Nanobody changes against a PadR family regulator

The target was a PadR family transcriptional regulator from Bacillales, possibly a single domain of it.

Target sequence: MNSLAYAILGVVSRTPVSGYDLGKRLELLWAANLSQIYPILSKLEEKELVRYELIEQIGKPNKKKYYVTEKGTQKLRTWIQEIPAEPIIRDEFIIKFYSIWLTDSEVAIQLLNNRKKIYLKKQQHFSEEVKKMEEDPTIDPTDKTLNHFSRYLLLTRRIRIFQFELDWCDDVLRLINQHN

Starting nanobody, numbered sequentially along the chain: QVQLQESGGGLVQPGGSLRLSCAASGLTYFINAMGWFRQAPGKEREFVAMINFLGDYTDYADSVKGRFTISRDNGKNTVYLQMDSLKPEDTAVYYCAASLRLLWRRLRPSDVDSWGQGTQVTVSS

Folding the sequences together gives this model.
């Protein structure tokens, strides 16, 4: 099983979910589209790591709601204890900016502003997830005995990373503007 | 693990202004929100104002709205409470508060993970 399969298994083990809603919940862990997700869900079901129930919808076709099995939970527990591979980070903006001296400041400003737009949108998106968690006064997301603990930490970590990227872009824009 | 150092309290006449500061040190990376509470003699500690670490959420008690402004210094883990148009009813010990848990909801005392030692604000003629 690959990492995307374990990410899907992890999301389903937290709460039962449709394949469509899985795509949104995976954005924190592993970017994937529905054409990648549905074959893996089918394989996880074949291996008895997940199961589904058909849920009736008013005015819509029935949808599959996926549940983790005991076998799926145990598979995930074993995998979590294995040392993870080193992350691979590829960022095309960094490659372009490395050679930015081959262009003028207007190109640099355009690249920086576009990067800001991307990270601002991502920060707003994950901030909405945290707001939803905080709107429920019965949930303490920092209680490490609850399934919200790790998700809250990963979400707030992601928001801080995006803020760093936004601040860095602003600092560079300031330097470029001062030079002009 | 998070230490809070308050400053800026004092004696001021009605209608005057004060600016409180609170600097956080220690494990500040995990602070999600900072704010101020106050406690007058014989009363319970009450919420005054808060700001989250992004600066995109602020909240004020109704009694201070329009007169007090909370702000932060991004680079220093420091929050400020600008108190304008001070009234005798604002006399209290003001406590800095930090939460590791909340970004977009009003802090209750039970949500506070670290408190400052308090600074006295006295508004009298």
């Amino acid at each position: 099983m690959n990492s995307l399969a374990y990410a899907i298994l992890g999301v389903v083990s937290r709460t039962p979910v449709s394949g469509y809603d899985l795509g949104k919940r995976l954005e924190l862990l592993w970017a994937a589209n529905l054409s990648q997700i549905y074959p893996i869900l089918s394989k996880l079901e074949e291996k008895e790591l997940v199961r589904y129930e058909l849920i009736e919808q008013i005015g819509k076709p029935n949808k599959k709601k996926y549940y983790v099995t005991e076998k799926g939970t145990q598979k995930l527990r074993t995998w979590i204890q294995e040392i993870p591979a080193e992350p691979i980070i590829r960022d095309e903006f960094i490659i372009k900016f490395y050679s930015i001296w081959l262009t003028d400041s207007e190109v640099a400003i355009q690249l920086l502003n576009n990067r800001k737009k991307i990270y601002l949108k991502k920060q707003q998106h994950f901030s909405e997830e945290v707001k939803k968690m905080e709107e429920d006064p019965t949930i303490d997301p920092t209680d490490k005995t609850l399934n919200h603990f790790s998700r809250y930490l990963l979400l707030t970590r992601r928001i801080r990373i995006f803020q760093f990227e936004l601040d860095w872009c602003d600092d560079v824009l300031r330097l470029i503007n001062q030079h002009n | 693990q998070v230490q809070l150092q308050e400053s800026g309290g004092g004696l001021v006449q009605p209608g005057g202004s004060l600016r409180l500061s609170c600097a956080a040190s220690g494990l500040t990376y995990f602070i999600n929100a900072m704010g101020w509470f106050r406690q007058a003699p014989g009363k319970e500690r009450e919420f005054v104002a808060m700001i989250n670490f992004l600066g995109d959420y602020t909240d004020y008690a109704d009694s201070v709205k329009g007169r007090f402004t909370i702000s932060r210094d991004n680079g220093k883990n420091t929050v400020y409470l600008q108190m304008d148009s001070l009234k005798p009813e604002d006399t209290a010990v003001y406590y800095c508060a930090a939460s590791l848990r909340l970004l977009w909801r009003r802090l209750r005392p039970s949500d506070v993970d670290s408190w400052g030692q308090g600074t006295q604000v006295t508004v009298s003629s």

Nothing was measured in a lab; all structures and effects below were computed predictions.

1. Carrying Y29S, the binder was predicted to attach about as firmly as before. This change replaced a large aromatic side chain in CDR1 with a small polar one. Neither version could be placed reliably on the target, so there were no contacts to compare. The starting sequence remained the working design.

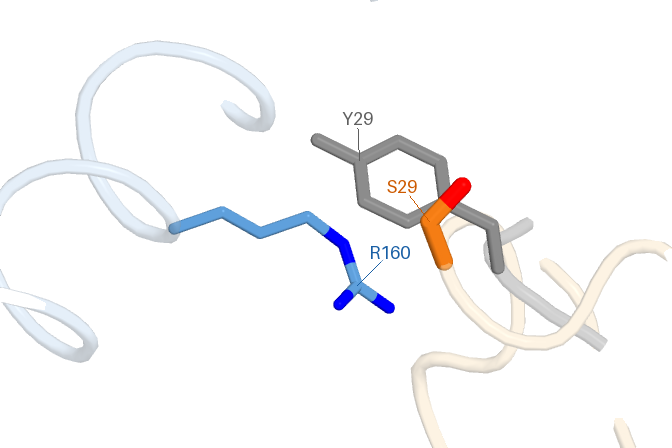
Y29S near target Arg160, with the old side chain in gray, the new one in orange and target residues in blue. These views use one predicted model apiece and draw its polar contacts as dashes; some don't hold up in repeat predictions, and the text doesn't count them.

2. Y29N/N32I produced looser predicted binding than the working design and was dropped. In CDR1, a polar amide replaced the ring at position 29, while position 32 traded its amide for a hydrophobic branch. The binder's placement was still uncertain, so contacts could not explain the decline or assign it to either change.

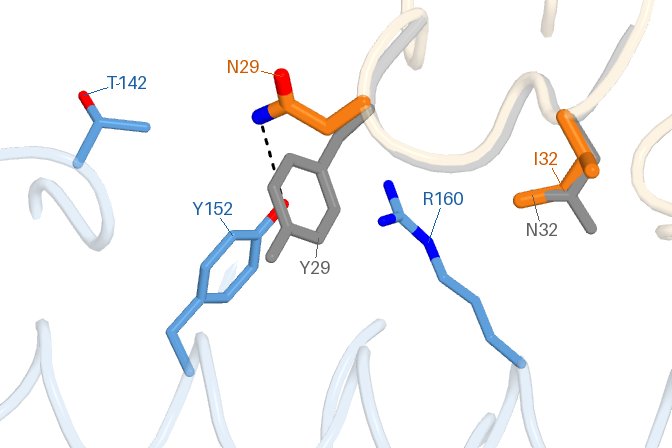
Y29N/N32I with target Thr142, Tyr152 and Arg160, the old binder laid onto the new pose.

3. Predicted affinity for the L102F mutant rose sharply, and it became the working design. With this single CDR3 change, the binder took up a well-defined position. Its Phe102 lay against target Thr156 and Ile159 and made a backbone hydrogen bond to target Tyr152. Leucine is also hydrophobic, so the broader, flatter ring probably supplied a better fit to this helical surface.

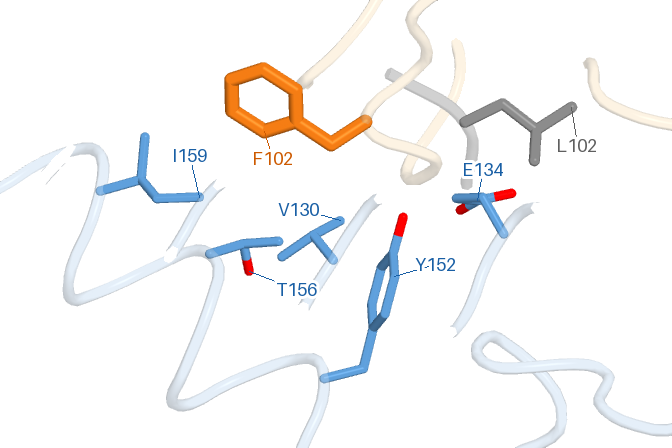
L102F with target Val130, Glu134, Tyr152, Thr156 and Ile159.

4. L54I/D111E came out ahead in predicted affinity and was carried forward. In CDR2, Leu54 had touched target Gln123, Ile159 and Gln163; Ile54 kept only the two glutamines. CDR3 position 111 had no lasting target contact with either acid. Elsewhere, binder Arg105 gained a salt bridge to target Glu134, while binder Arg101 stopped packing against that residue. The new charge pair may have helped, but this mutant could not separate the two changes.

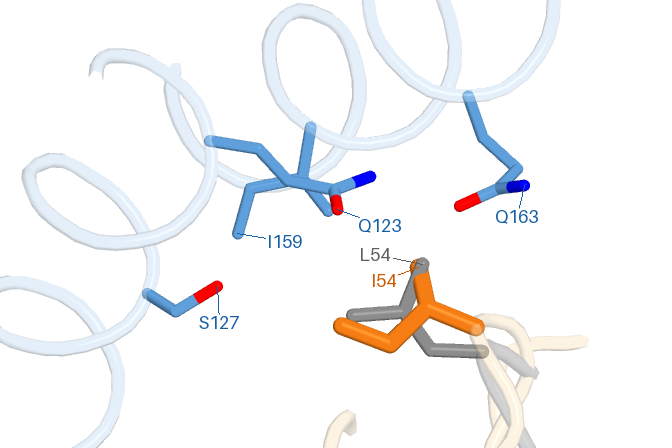
L54I with target Gln123, Ser127, Ile159 and Gln163.

5. Predicted binding improved with Y29S/I31T, which became the working design. Both CDR1 residues became smaller and more polar. Ser29 kept the backbone hydrogen bond that Tyr29 had made to target Arg160, whereas Thr31 lost the one made by Ile31 and only grazed the arginine. These contacts did not explain the gain. Y29S had been neutral in mutant 1, but that binder had no settled position, so neither change could be given the credit here.

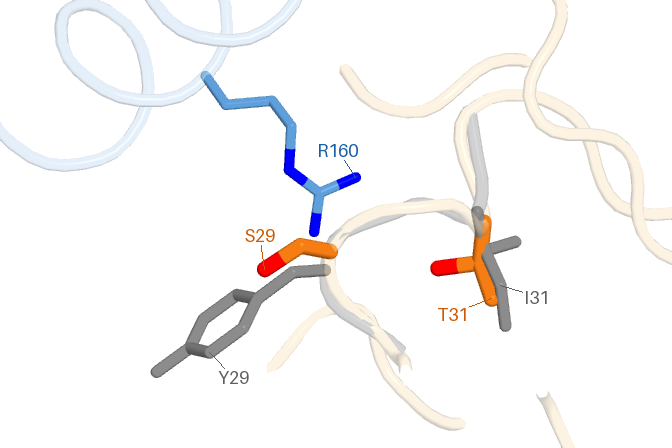
Y29S/I31T beside target Arg160.

6. With F53S, the binder was expected to attach far less firmly, and the change was discarded. Phe53 in CDR2 had rested against target Arg160 and Gln163; with serine, the binder could no longer be placed reliably. Although these target residues end in polar groups, their side chains offer surfaces on which a ring can lie. Serine was probably too small to cover them.

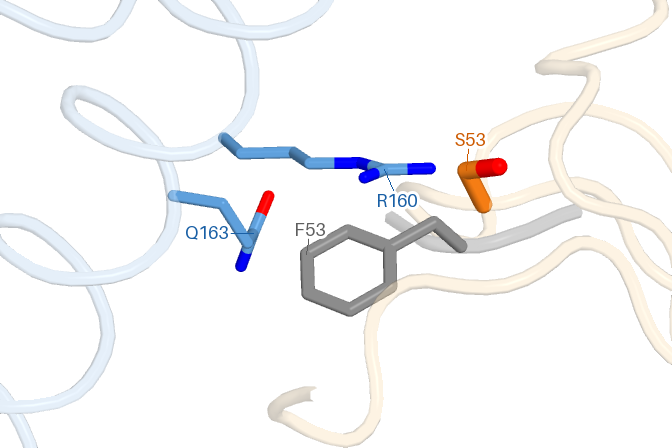
F53S with target Arg160 and Gln163.

7. Compared with the working design, F53M/I54T gave looser predicted binding and was not kept. Binder Met53 retained the ring's contacts with target Arg160 and Gln163 and also reached Ile159. Binder Thr54 still touched target Gln123 but lost Gln163. A flexible chain may have fitted less well than the ring, or the smaller, polar threonine may have covered too little surface. The pair left this unresolved.

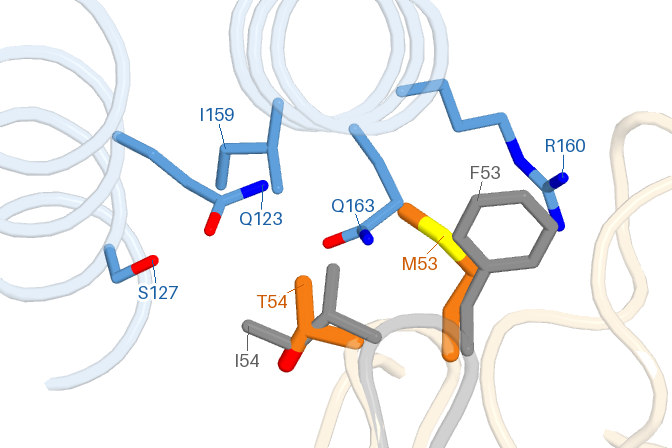
F53M/I54T with target Gln123, Ser127, Ile159, Arg160 and Gln163.

8. Predicted affinity stayed about the same for L100I, so the working design kept leucine. In CDR3, Leu100 had touched target Thr142 and Tyr152, while Ile100 touched only Thr142. Binder Asn74 also came into contact with target Asp167. The position appeared to tolerate either shape of aliphatic side chain.

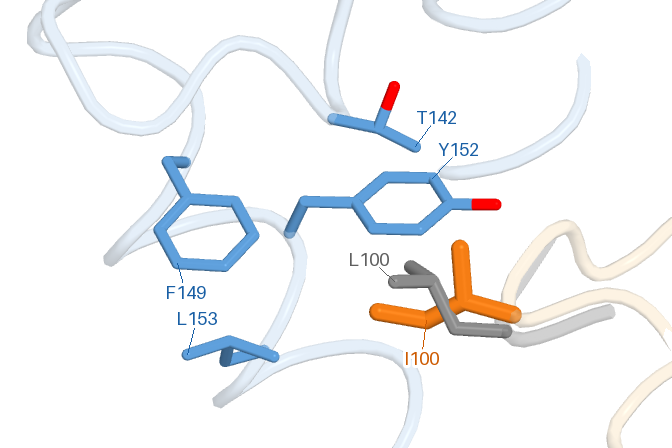
L100I with target Thr142, Phe149, Tyr152 and Leu153.

9. F102I showed a large drop in predicted affinity and was set aside. Binder Ile102 still lay against target Thr156 and Ile159, but its backbone hydrogen bond moved from target Tyr152 to Glu134. Binder Arg101 and Arg105 both lost their salt bridges to Glu134, and binder Leu103 exchanged its packing there for a backbone hydrogen bond. Binder Thr31 gained a backbone bond to target Arg160. The ring had apparently been holding CDR3 in an arrangement that hydrophobicity alone could not maintain.

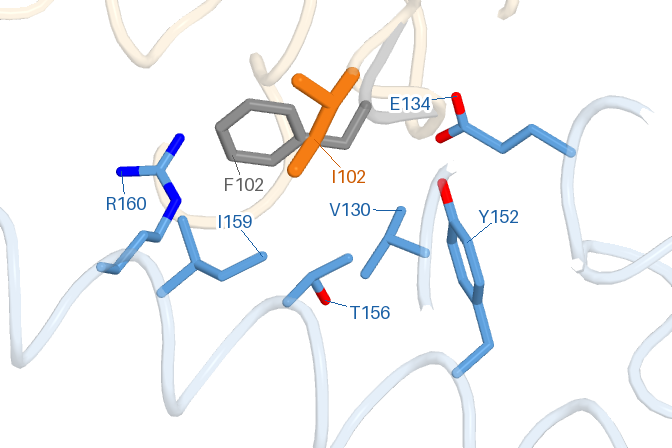
F102I with target Val130, Glu134, Tyr152, Thr156, Ile159 and Arg160.

10. Predicted binding held roughly level with V112A, and the working design was unchanged. This CDR3 position made no persistent contact with the target as either valine or alanine, which probably explained why shortening it mattered little.

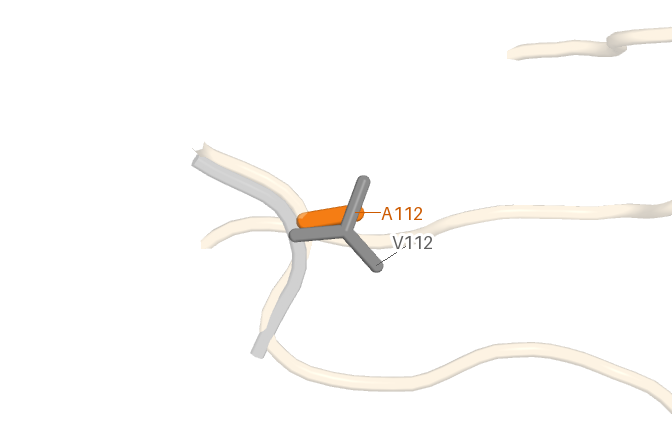
V112A, with no target residue close enough to be drawn.

11. Carrying F53P/R101H, the binder was predicted to attach much less firmly, and both changes were dropped. Binder Phe53 had covered target Arg160 and Gln163. In CDR3, Arg101 had formed salt bridges with target Glu134 and Asp140 and leaned against the loop residues Pro141 and Thr142. The mutant had no reliable placement. Proline removes the aromatic ring and constrains the backbone, while histidine is shorter than arginine and mostly uncharged, so either could have been responsible.

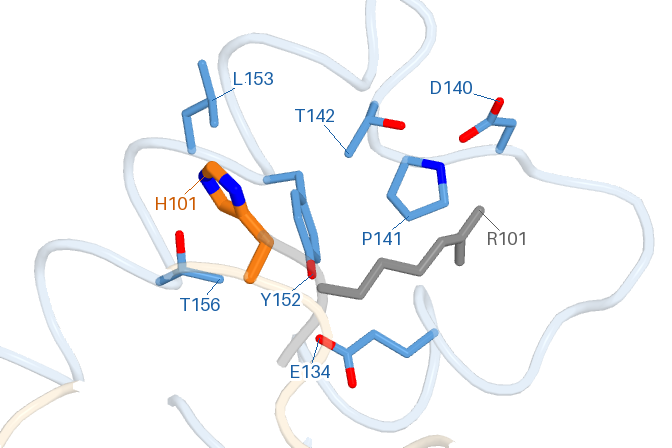
R101H with target Glu134, Asp140, Pro141, Thr142 and Tyr152 among the surrounding residues.

12. S29R produced far looser predicted binding than the working design and was not adopted. Binder Arg29 kept the backbone hydrogen bond to target Arg160, but neighboring Thr28 lost its own. Binder Arg101 also lost its contact with target Thr142 and began packing against Glu134. Bulky tyrosine had been accommodated at position 29 earlier, so repulsion between the new positive charge and target Arg160 seemed a likelier cause than size alone.

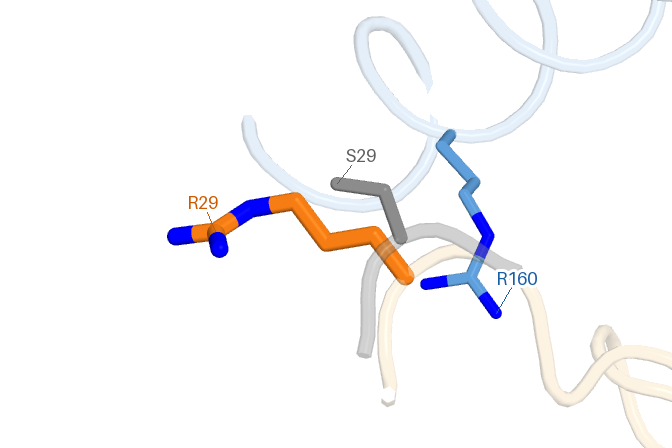
S29R beside target Arg160.

13. Predicted affinity for the F30I/V112A mutant was little changed, and the working design stood. In CDR1, Phe30 had rested on target Leu153, whereas Ile30 merely brushed target Arg160. Binder Thr31 gained a backbone hydrogen bond to Arg160, and position 112 again had no lasting contact. Since V112A alone had been neutral, the ring at position 30 appeared dispensable, perhaps because the new bond offset its loss.

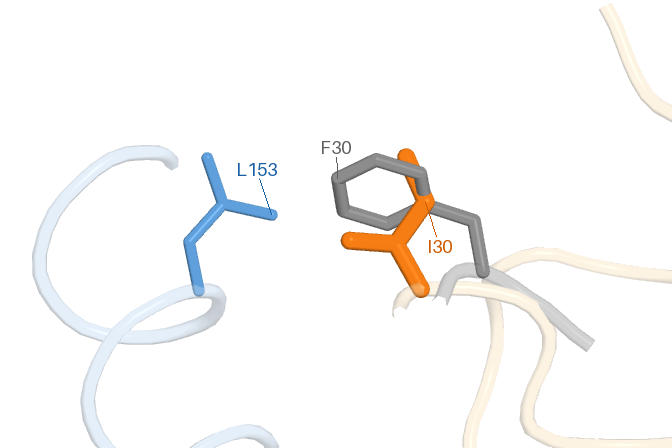
F30I beside target Leu153.

14. L100I/V112A came out about level in predicted affinity and was not carried forward. Binder Ile100 again kept target Thr142 and lost Tyr152, while Ala112 made no stable contact. Two CDR3 changes that had been neutral separately were also neutral together.

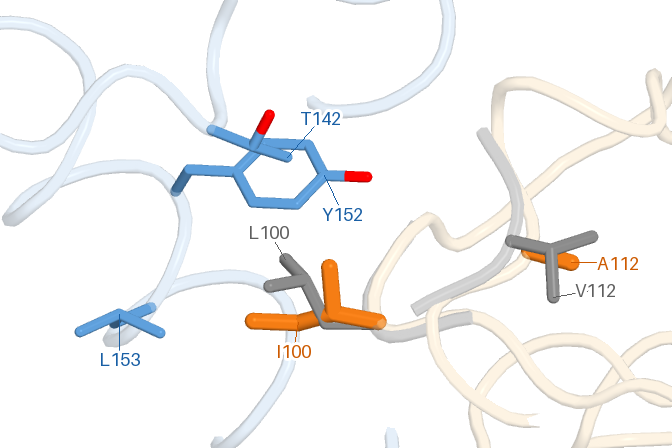
L100I/V112A with target Thr142, Tyr152 and Leu153.

15. Predicted binding held about steady with I54L, so isoleucine stayed. Restoring the original CDR2 leucine recovered the contact with target Ile159, alongside Gln123 and Gln163, without a clear benefit. This suggested that the gain in mutant 4 owed more to D111E, perhaps through the shape of CDR3. That change was never tried alone, however, and CDR1 had since been altered.

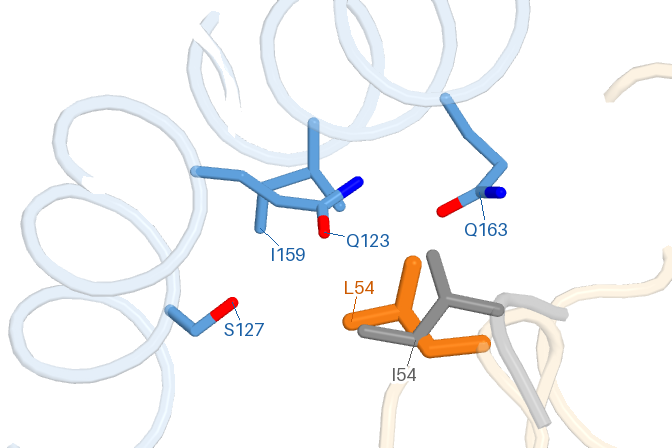
I54L with target Gln123, Ser127, Ile159 and Gln163.

16. With F102Q, the binder was expected to attach far less firmly, and phenylalanine was retained. Binder Gln102 lost the packing against target Thr156 and Ile159 and the backbone bond to Tyr152, only skimming Glu134 and Tyr152. As with F102I, binder Arg101 and Arg105 lost their salt bridges to target Glu134, Leu103 stopped packing there, and Thr31 gained a backbone bond to target Arg160. A second disruption of the same contacts supported the idea that the ring positioned the surrounding loop.

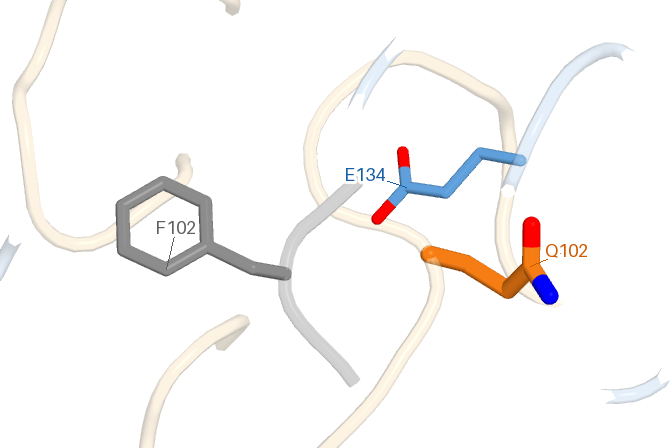
F102Q beside target Glu134, the old binder laid onto the new pose.

The best design overall was mutant 5, which carried Y29S/I31T/L54I/L102F/D111E. It had a confidently modelled interface and far stronger predicted binding than the start.

Final sequence: QVQLQESGGGLVQPGGSLRLSCAASGLTSFTNAMGWFRQAPGKEREFVAMINFIGDYTDYADSVKGRFTISRDNGKNTVYLQMDSLKPEDTAVYYCAASLRFLWRRLRPSEVDSWGQGTQVTVSS

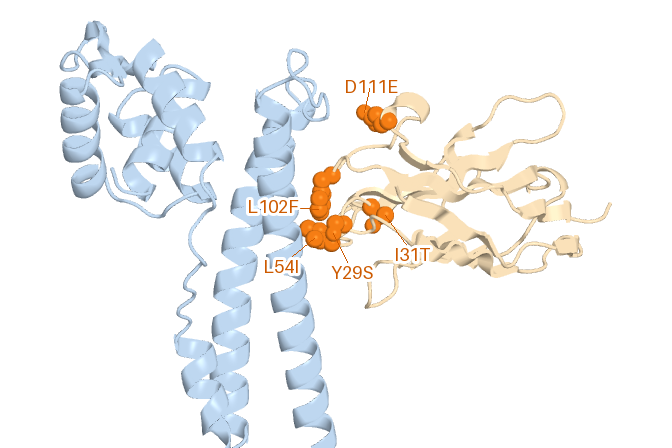
The whole final complex, with the target in pale blue, the binder in pale orange and side chains that differ from the start as orange spheres.

Against this target, the predictions most clearly favored phenylalanine at binder position 102, over target Thr156 and Ile159; leucine, isoleucine and glutamine all fared far worse. Around it, the favored CDR3 paired Arg101 with target Glu134 and Asp140, and Arg105 with Glu134. Binder Leu103 also lay against Glu134, and Trp104 covered target Ser127, Val130 and Lys131, although positions 103 to 105 were never varied.

The predictions also favored a phenylalanine at binder position 53, against target Arg160 and Gln163, and an uncharged residue at 29. This left Arg160 hydrogen-bonded to binder Asn32 and to the backbone of Thr28 and Ser29. Leucine and isoleucine served about equally at binder positions 54 and 100, and positions 30 and 112 tolerated smaller hydrophobic side chains. The changes to avoid were removing either ring at 53 or 102, putting arginine at 29 and, less certainly, giving up the arginine at 101.